The site on this molybdopterin synthase sulfur carrier subunit, from an unclassified alphaproteobacterium, posed a problem of mixed chemistry. Aromatic and aliphatic side chains lay beside a helix carrying both positive and negative charge, with polar loops and a glycine-ended tail nearby. A binder had to cover the greasy surface while accommodating the polar groups around it.

Target sequence: MVKILYFSWVRDKINKEQEDIFLPKNILTVKDLCQWLVKNNSSYATIFKNTKLIKVAINQEYASFNDLIKDTDEIAFFPPVTGG

Starting binder, a 116-residue nanobody: QVQLQESGGGLVQAGGSLRLSCVASGRTISTDMMVWFRQAPGKERKFVAAIDGTRKIFAESVKGRFTISRDNAKNTVHLQMNSLKPEDTAVYYCHSYDYRGDIHYWGKGTQVTVSS

Predicted complex (target, then binder):
Amino acid sequence: MVKILYFSWVRDKINKEQEDIFLPKNILTVKDLCQWLVKNNSSYATIFKNTKLIKVAINQEYASFNDLIKDTDEIAFFPPVTGG
Amino acid sequence: QVQLQESGGGLVQAGGSLRLSCVASGRTISTDMMVWFRQAPGKERKFVAAIDGTRKIFAESVKGRFTISRDNAKNTVHLQMNSLKPEDTAVYYCHSYDYRGDIHYWGKGTQVTVSS
């Protein structure tokens, strides 16, 4: 299962600190995961419809939404870290 | 008013270590996401590390060499920098995100210089 962590105001918007997700076979990238989350629960749309508003890490390392993910990964979503 | 003050910078030989501190006043930062950035001369500001609760994120370039920690009793966050390289030379800034994400606080920065 993929573990998803929500940092800072992302946690408050999603109303969860974390969740475990069975990763469907057709989900390859972080971006695919975000689109799938929105499709399965529209409450995620406020955060994930525009990924320019958030950043992602895979296994504690800063990453890109285009990076590949595995069903054993820990994926963190957090606020922009460029100051702006 | 809220202020973040960095300290612990200085001149160090390559391979050495420094410990940076960021002390907050005017608000309790125990529930904030705290971030270290760095800015080399003529370069844009870049992410170094973040901590939210006990959870940590690192830039690829520093993972395994730097550690981030929080001391809530002293309203302070630390960046332990080991195995320093000349490429780590920069002004290091502390940054906080409040629970709403609307308000951002920046420190004034502390210079770290790593000589070869």

All structures and binding outcomes described here were predicted by computation, and none was measured. Residues are numbered sequentially along each chain, without an antibody numbering scheme. Each design made one substitution in the best design so far and was compared with it.

## Design 1: F58L

Binder F58, in CDR2, formed backbone-to-backbone hydrogen bonds with target Q60 and Y62. The predicted effect of F58L on binding was unfavorable, and it was not kept. The variant could not be placed on the target with confidence. Leucine offers the same backbone groups, so the phenyl ring may have helped hold this segment in position for pairing.

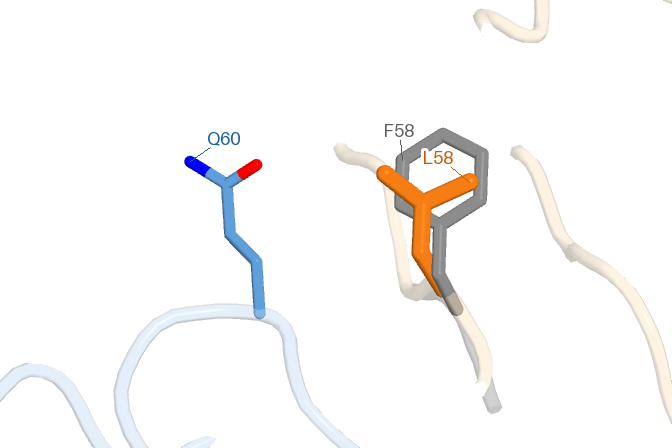
F58L beside target Q60, with the old side chain in gray, the new one in orange and target residues in blue. Dashes in these pictures mark polar contacts in a single prediction; the text counts only contacts that most of the models share.

## Design 2: R100L

Binder R100, in CDR3, only grazed target W9. Introduced into this binder, R100L was a neutral change for predicted binding, and arginine stayed. Leucine made equally marginal contact with W9, suggesting that neither side chain contributed much in this arrangement of the loop.

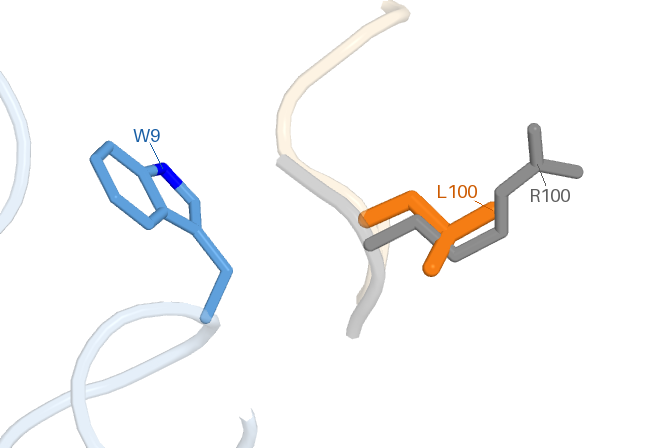
R100L near target W9.

## Design 3: F58Y

F58Y added a hydroxyl to the binder residue whose backbone paired with target Q60 and Y62. The substitution left predicted affinity about where it was and was not adopted. The pairing persisted, and elsewhere binder Y99 came to rest against target R11. Tyrosine presumably preserved the support given by the ring, while its hydroxyl found no partner on the target.

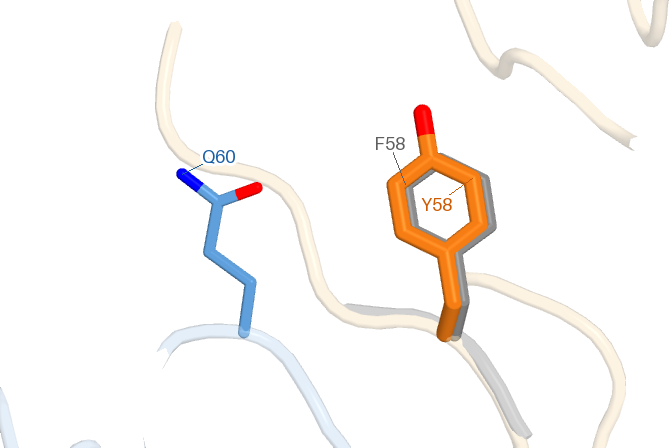
F58Y alongside target Q60.

## Design 4: D52F

Binder D52, in CDR2, lay against target F7, hydrogen-bonded to the backbone of S8 and formed a salt bridge with R11. The D52F variant was predicted to bind far less strongly than the best design so far and was discarded. No reliable binding arrangement emerged. A phenyl ring can make neither polar interaction, and its bulk may also have crowded the site.

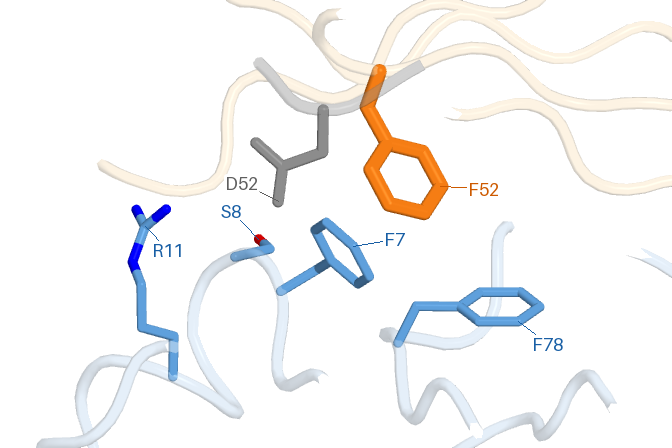
D52F among target F7, S8, R11 and F78.

## Design 5: D52N

D52N put a neutral amide of similar size in place of the binder carboxylate that engaged target F7, S8 and R11. With it in place, the binder was expected to bind much worse, so aspartate remained. The modelled complex was again uncertain. Because the shape had hardly changed, the result pointed to the importance of a negative charge facing target R11.

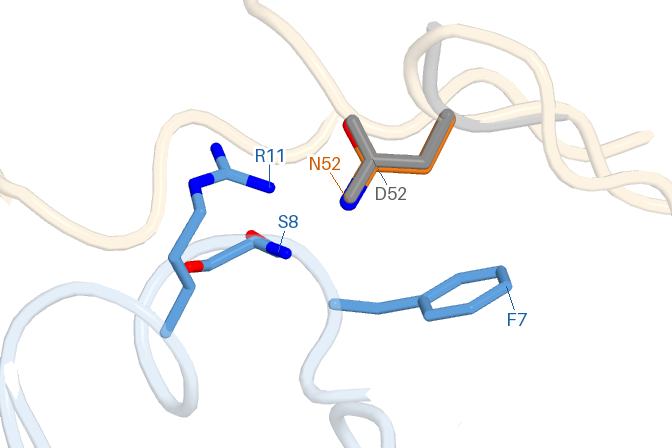
D52N laid onto the earlier design's pose, with target F7, S8 and R11.

## Design 6: G101A

Binder G101, in CDR3, had only fleeting contact with target W9. The computed effect of G101A on binding was favorable, and this became the best design so far.

Alanine made no consistent contact with the target, but its neighbors changed partners. Binder Y99 now packed against target W9 and hydrogen-bonded to D12, while binder R100 formed a salt bridge with D12. Binder Y97 gave up its packing on target P79 and its hydrogen bond to the P80 backbone. Alanine allows fewer backbone conformations than glycine and probably favored a loop shape directed toward the target helix.

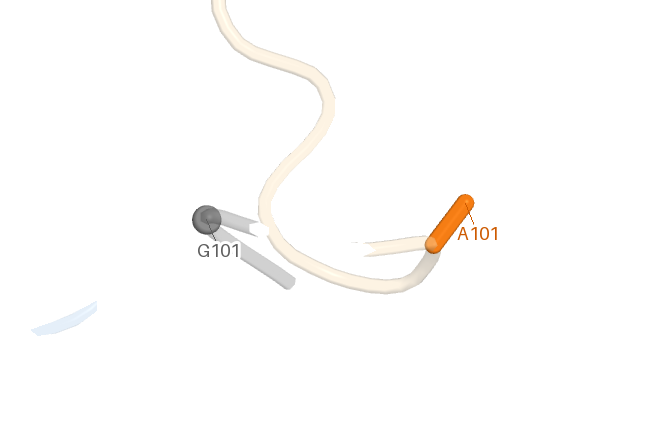
G101A, with the old binder laid onto the new pose and no target residue close enough to be drawn.

## Design 7: K56D

Binder K56, in CDR2, brushed target F7 and Q60. In the G101A background, K56D was a major setback for predicted binding and was dropped. Aspartate did form a hydrogen bond with target Q60, so the contacts did not explain the loss. Its negative charge or backbone preferences may have been a poor fit for this loop.

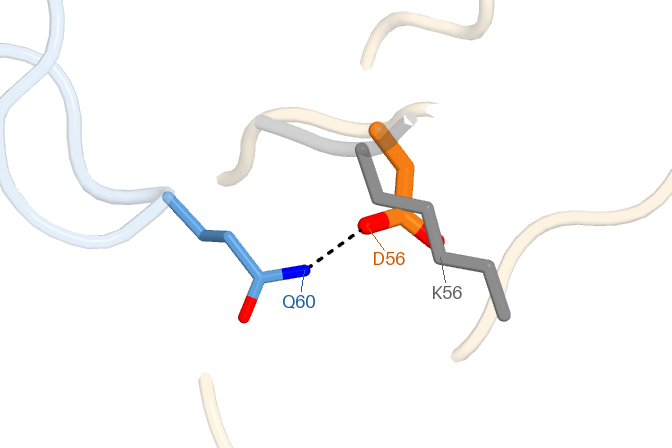
K56D next to target Q60.

## Design 8: Y99R

Binder Y99, in CDR3, packed against target S8, W9 and D12 and hydrogen-bonded to D12. The Y99R substitution compromised predicted affinity and was not carried forward. Arginine kept the packing and formed a salt bridge with target D12, but it sat near the positive target R11, and binder R100 lost its own bridge to D12. The new residue thus appeared to take over an existing interaction while adding repulsion.

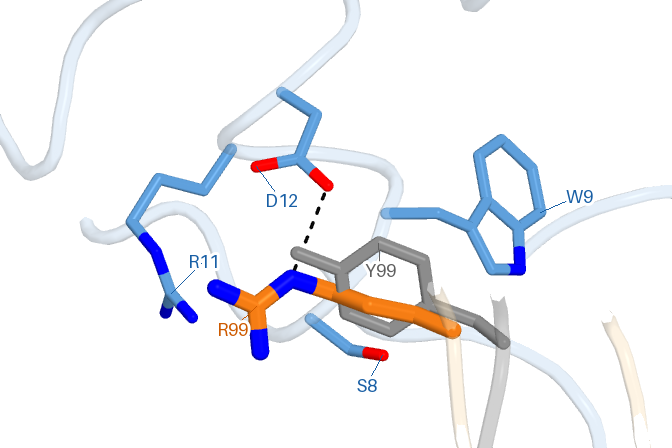
Y99R with target S8, W9, R11 and D12.

## Design 9: Y99L

Y99L placed an aliphatic side chain where the binder's tyrosine had covered target S8, W9 and D12. In the prediction, this variant bound far more weakly than the best design so far, and tyrosine was retained. Leucine touched only W9, and the bridge from binder R100 to target D12 disappeared. Hydrophobicity alone seemed insufficient at a position that also called for reach and a hydrogen-bond donor.

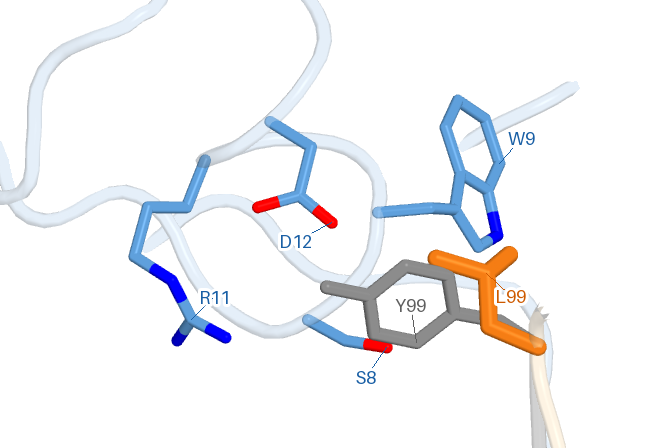
Y99L facing target S8, W9, R11 and D12.

## Design 10: R55W

Binder R55, in CDR2, packed against target L5, F7 and E17 and lay near the like-charged R11. It also formed a salt bridge with target E17 and hydrogen bonds to the E17 backbone and Q18. With R55W in place, the binder was expected to bind much worse, and the substitution was rejected. The prediction settled on no trustworthy complex. A rigid indole probably could not replace arginine's combination of a flexible, greasy stem and a charged, hydrogen-bonding tip.

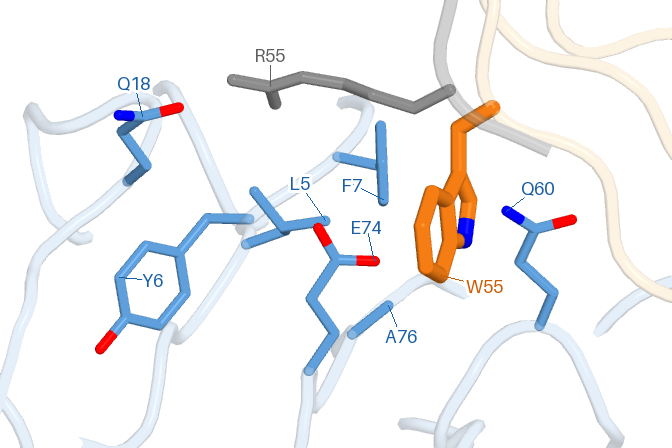
R55W with surrounding target residues, including L5, Y6, F7 and Q18.

## Design 11: D52E

D52E lengthened by one methylene the binder's acidic side chain that contacted target F7, the S8 backbone and R11. Its predicted effect on binding was favorable, making G101A+D52E the best design so far. Glutamate kept the same packing, hydrogen bond and salt bridge, so no new contact accounted for the gain. The extra reach may have let the carboxylate meet its partners with better geometry.

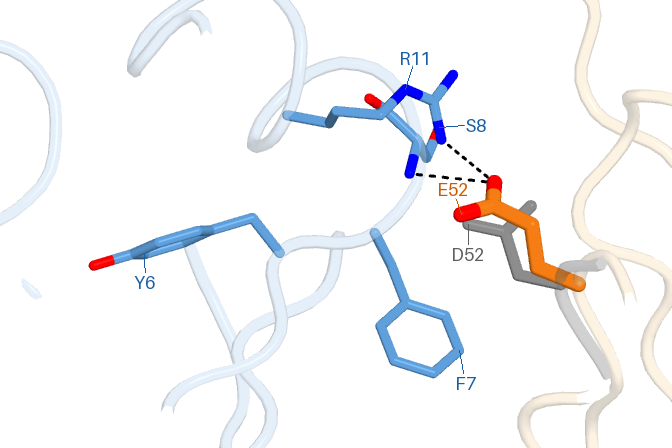
D52E beside target Y6, F7, S8 and R11.

## Design 12: K56P

Binder K56 now had just a glancing contact with target Q60. Introduced into this binder, K56P improved predicted binding and was carried forward with G101A+D52E. Proline packed against Q60, and binder framework residues F37 and R45 gained contact with G83 in the target's tail. Proline may have stiffened CDR2 in a suitable shape. Lysine's positive charge was evidently dispensable, so its removal alone was unlikely to explain the K56D result.

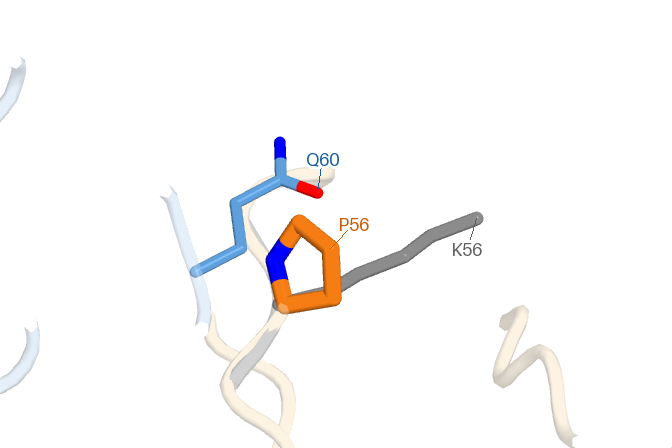
K56P next to target Q60.

## Design 13: A59M

Binder A59, in CDR2, scarcely reached target Y62. The A59M substitution made little difference to predicted affinity, and alanine stayed. Methionine engaged Y62 no more closely, which suggested that this position offered no pocket for a longer side chain to fill.

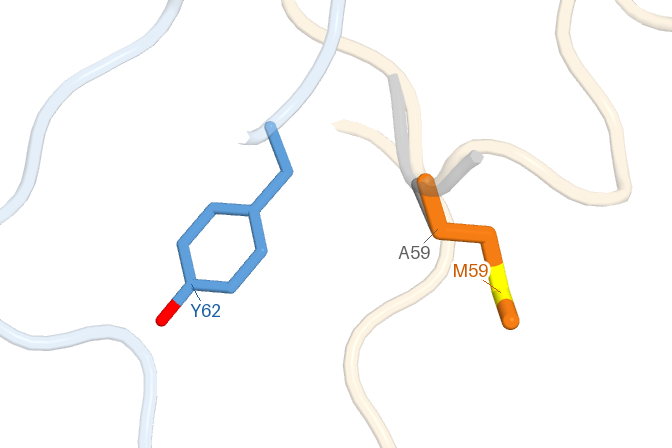
A59M near target Y62.

## Design 14: Y99R

Y99R was tried again, now in G101A+D52E+K56P, where binder Y99 still packed against target S8, W9 and D12 and hydrogen-bonded to D12. The variant was predicted to bind less strongly than the best design so far and was set aside. Arginine again bridged to target D12 while lying near R11, and binder R100 again lost its bridge. Binder F37 and R45 also lost contact with target G83. The repetition supported the inference that this helix was a poor match for arginine at position 99.

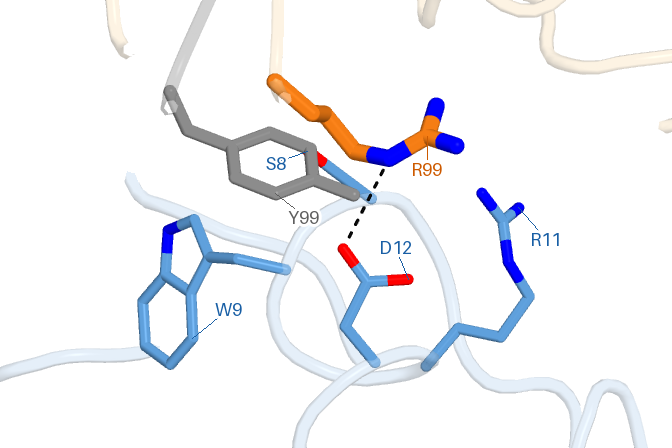
Y99R in the later background, with target S8, W9, R11 and D12.

## Design 15: E52Q

Binder E52 packed against target F7, hydrogen-bonded to the S8 backbone and formed a salt bridge with R11. With E52Q in place, the binder was expected to bind worse, and glutamate was kept. Glutamine retained the F7 packing and hydrogen-bonded to the backbones of target Y6 and S8, but the salt bridge was gone. Binder M33 lost contact with target P79, and binder R55 lost its hydrogen bond to the Y6 backbone and its closeness to R11. As with D52N, an amide appeared unable to stand in for the charge.

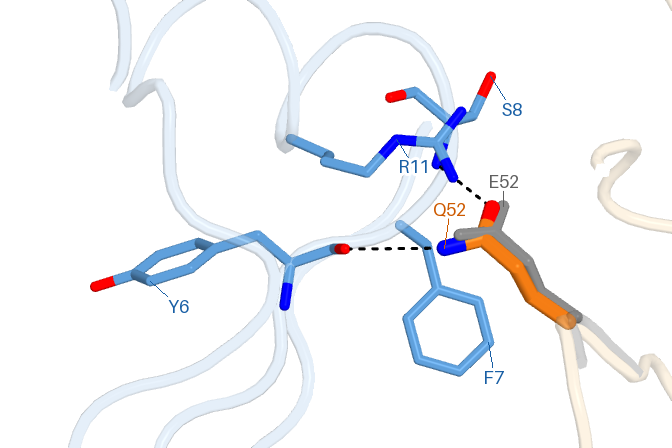
E52Q with target Y6, F7, S8 and R11.

## Design 16: F58W

F58W enlarged the ring of the binder residue whose backbone paired with target Q60 and Y62. The computed effect on binding was strongly unfavorable, and phenylalanine remained. Tryptophan kept the pairing and added packing against Q60. Binder K63 traded its contact with target Q60 for a hydrogen bond to the N59 backbone, and binder R45 lost contact with target G83. The larger ring may have shifted the binder, although these modest changes did not fully explain so large a loss.

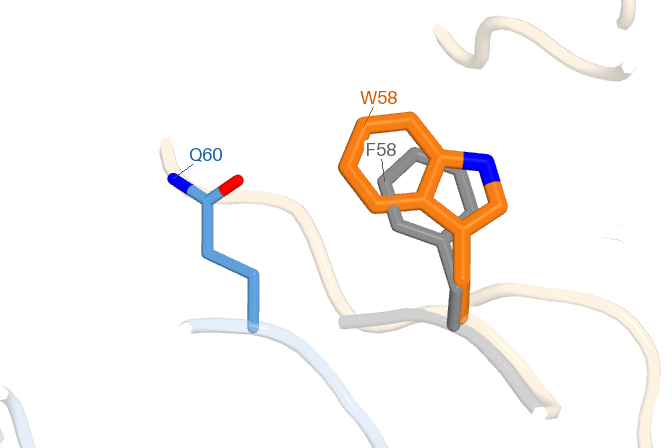
F58W alongside target Q60.

## What the predictions favored

The best design overall was G101A+D52E+K56P. It was predicted to bind far better than the starting nanobody, and its interface was modelled with confidence.

Final sequence: QVQLQESGGGLVQAGGSLRLSCVASGRTISTDMMVWFRQAPGKERKFVAAIEGTRPIFAESVKGRFTISRDNAKNTVHLQMNSLKPEDTAVYYCHSYDYRADIHYWGKGTQVTVSS

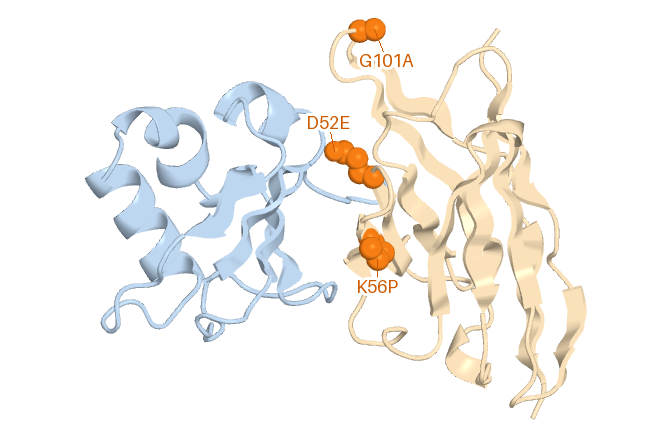
The whole final complex, with the target in pale blue, the binder in pale orange and the side chains that differ from the start as orange spheres.

The modelled interface rested on hydrophobic packing. Binder M33 and I57 covered target F7 and F78, binder V35, F37 and F47 surrounded target V81, and binder F37, R45 and W106 met target G83. None of these binder residues was varied, so their importance was inferred from contacts alone.

Around this core, the predictions favored an acid at binder position 52, preferably glutamate, to engage target R11 and the S8 backbone. They favored arginine at 55 against target L5 and F7, and phenylalanine or tyrosine at 58 for backbone pairing with target Q60 and Y62. Tyrosine at 99 suited target W9 and D12, with binder R100 also bridging to D12. Proline at 56 and alanine at 101 were favored, probably for shaping the loops, while a longer side chain at 59 brought nothing.

The predictions argued against uncharged residues at binder position 52, tryptophan at 55, aspartate at 56, leucine or tryptophan at 58, and arginine or leucine at 99. An added contact did not in itself raise predicted affinity. The target favored a binder that matched its charges and held its loops in a compatible shape.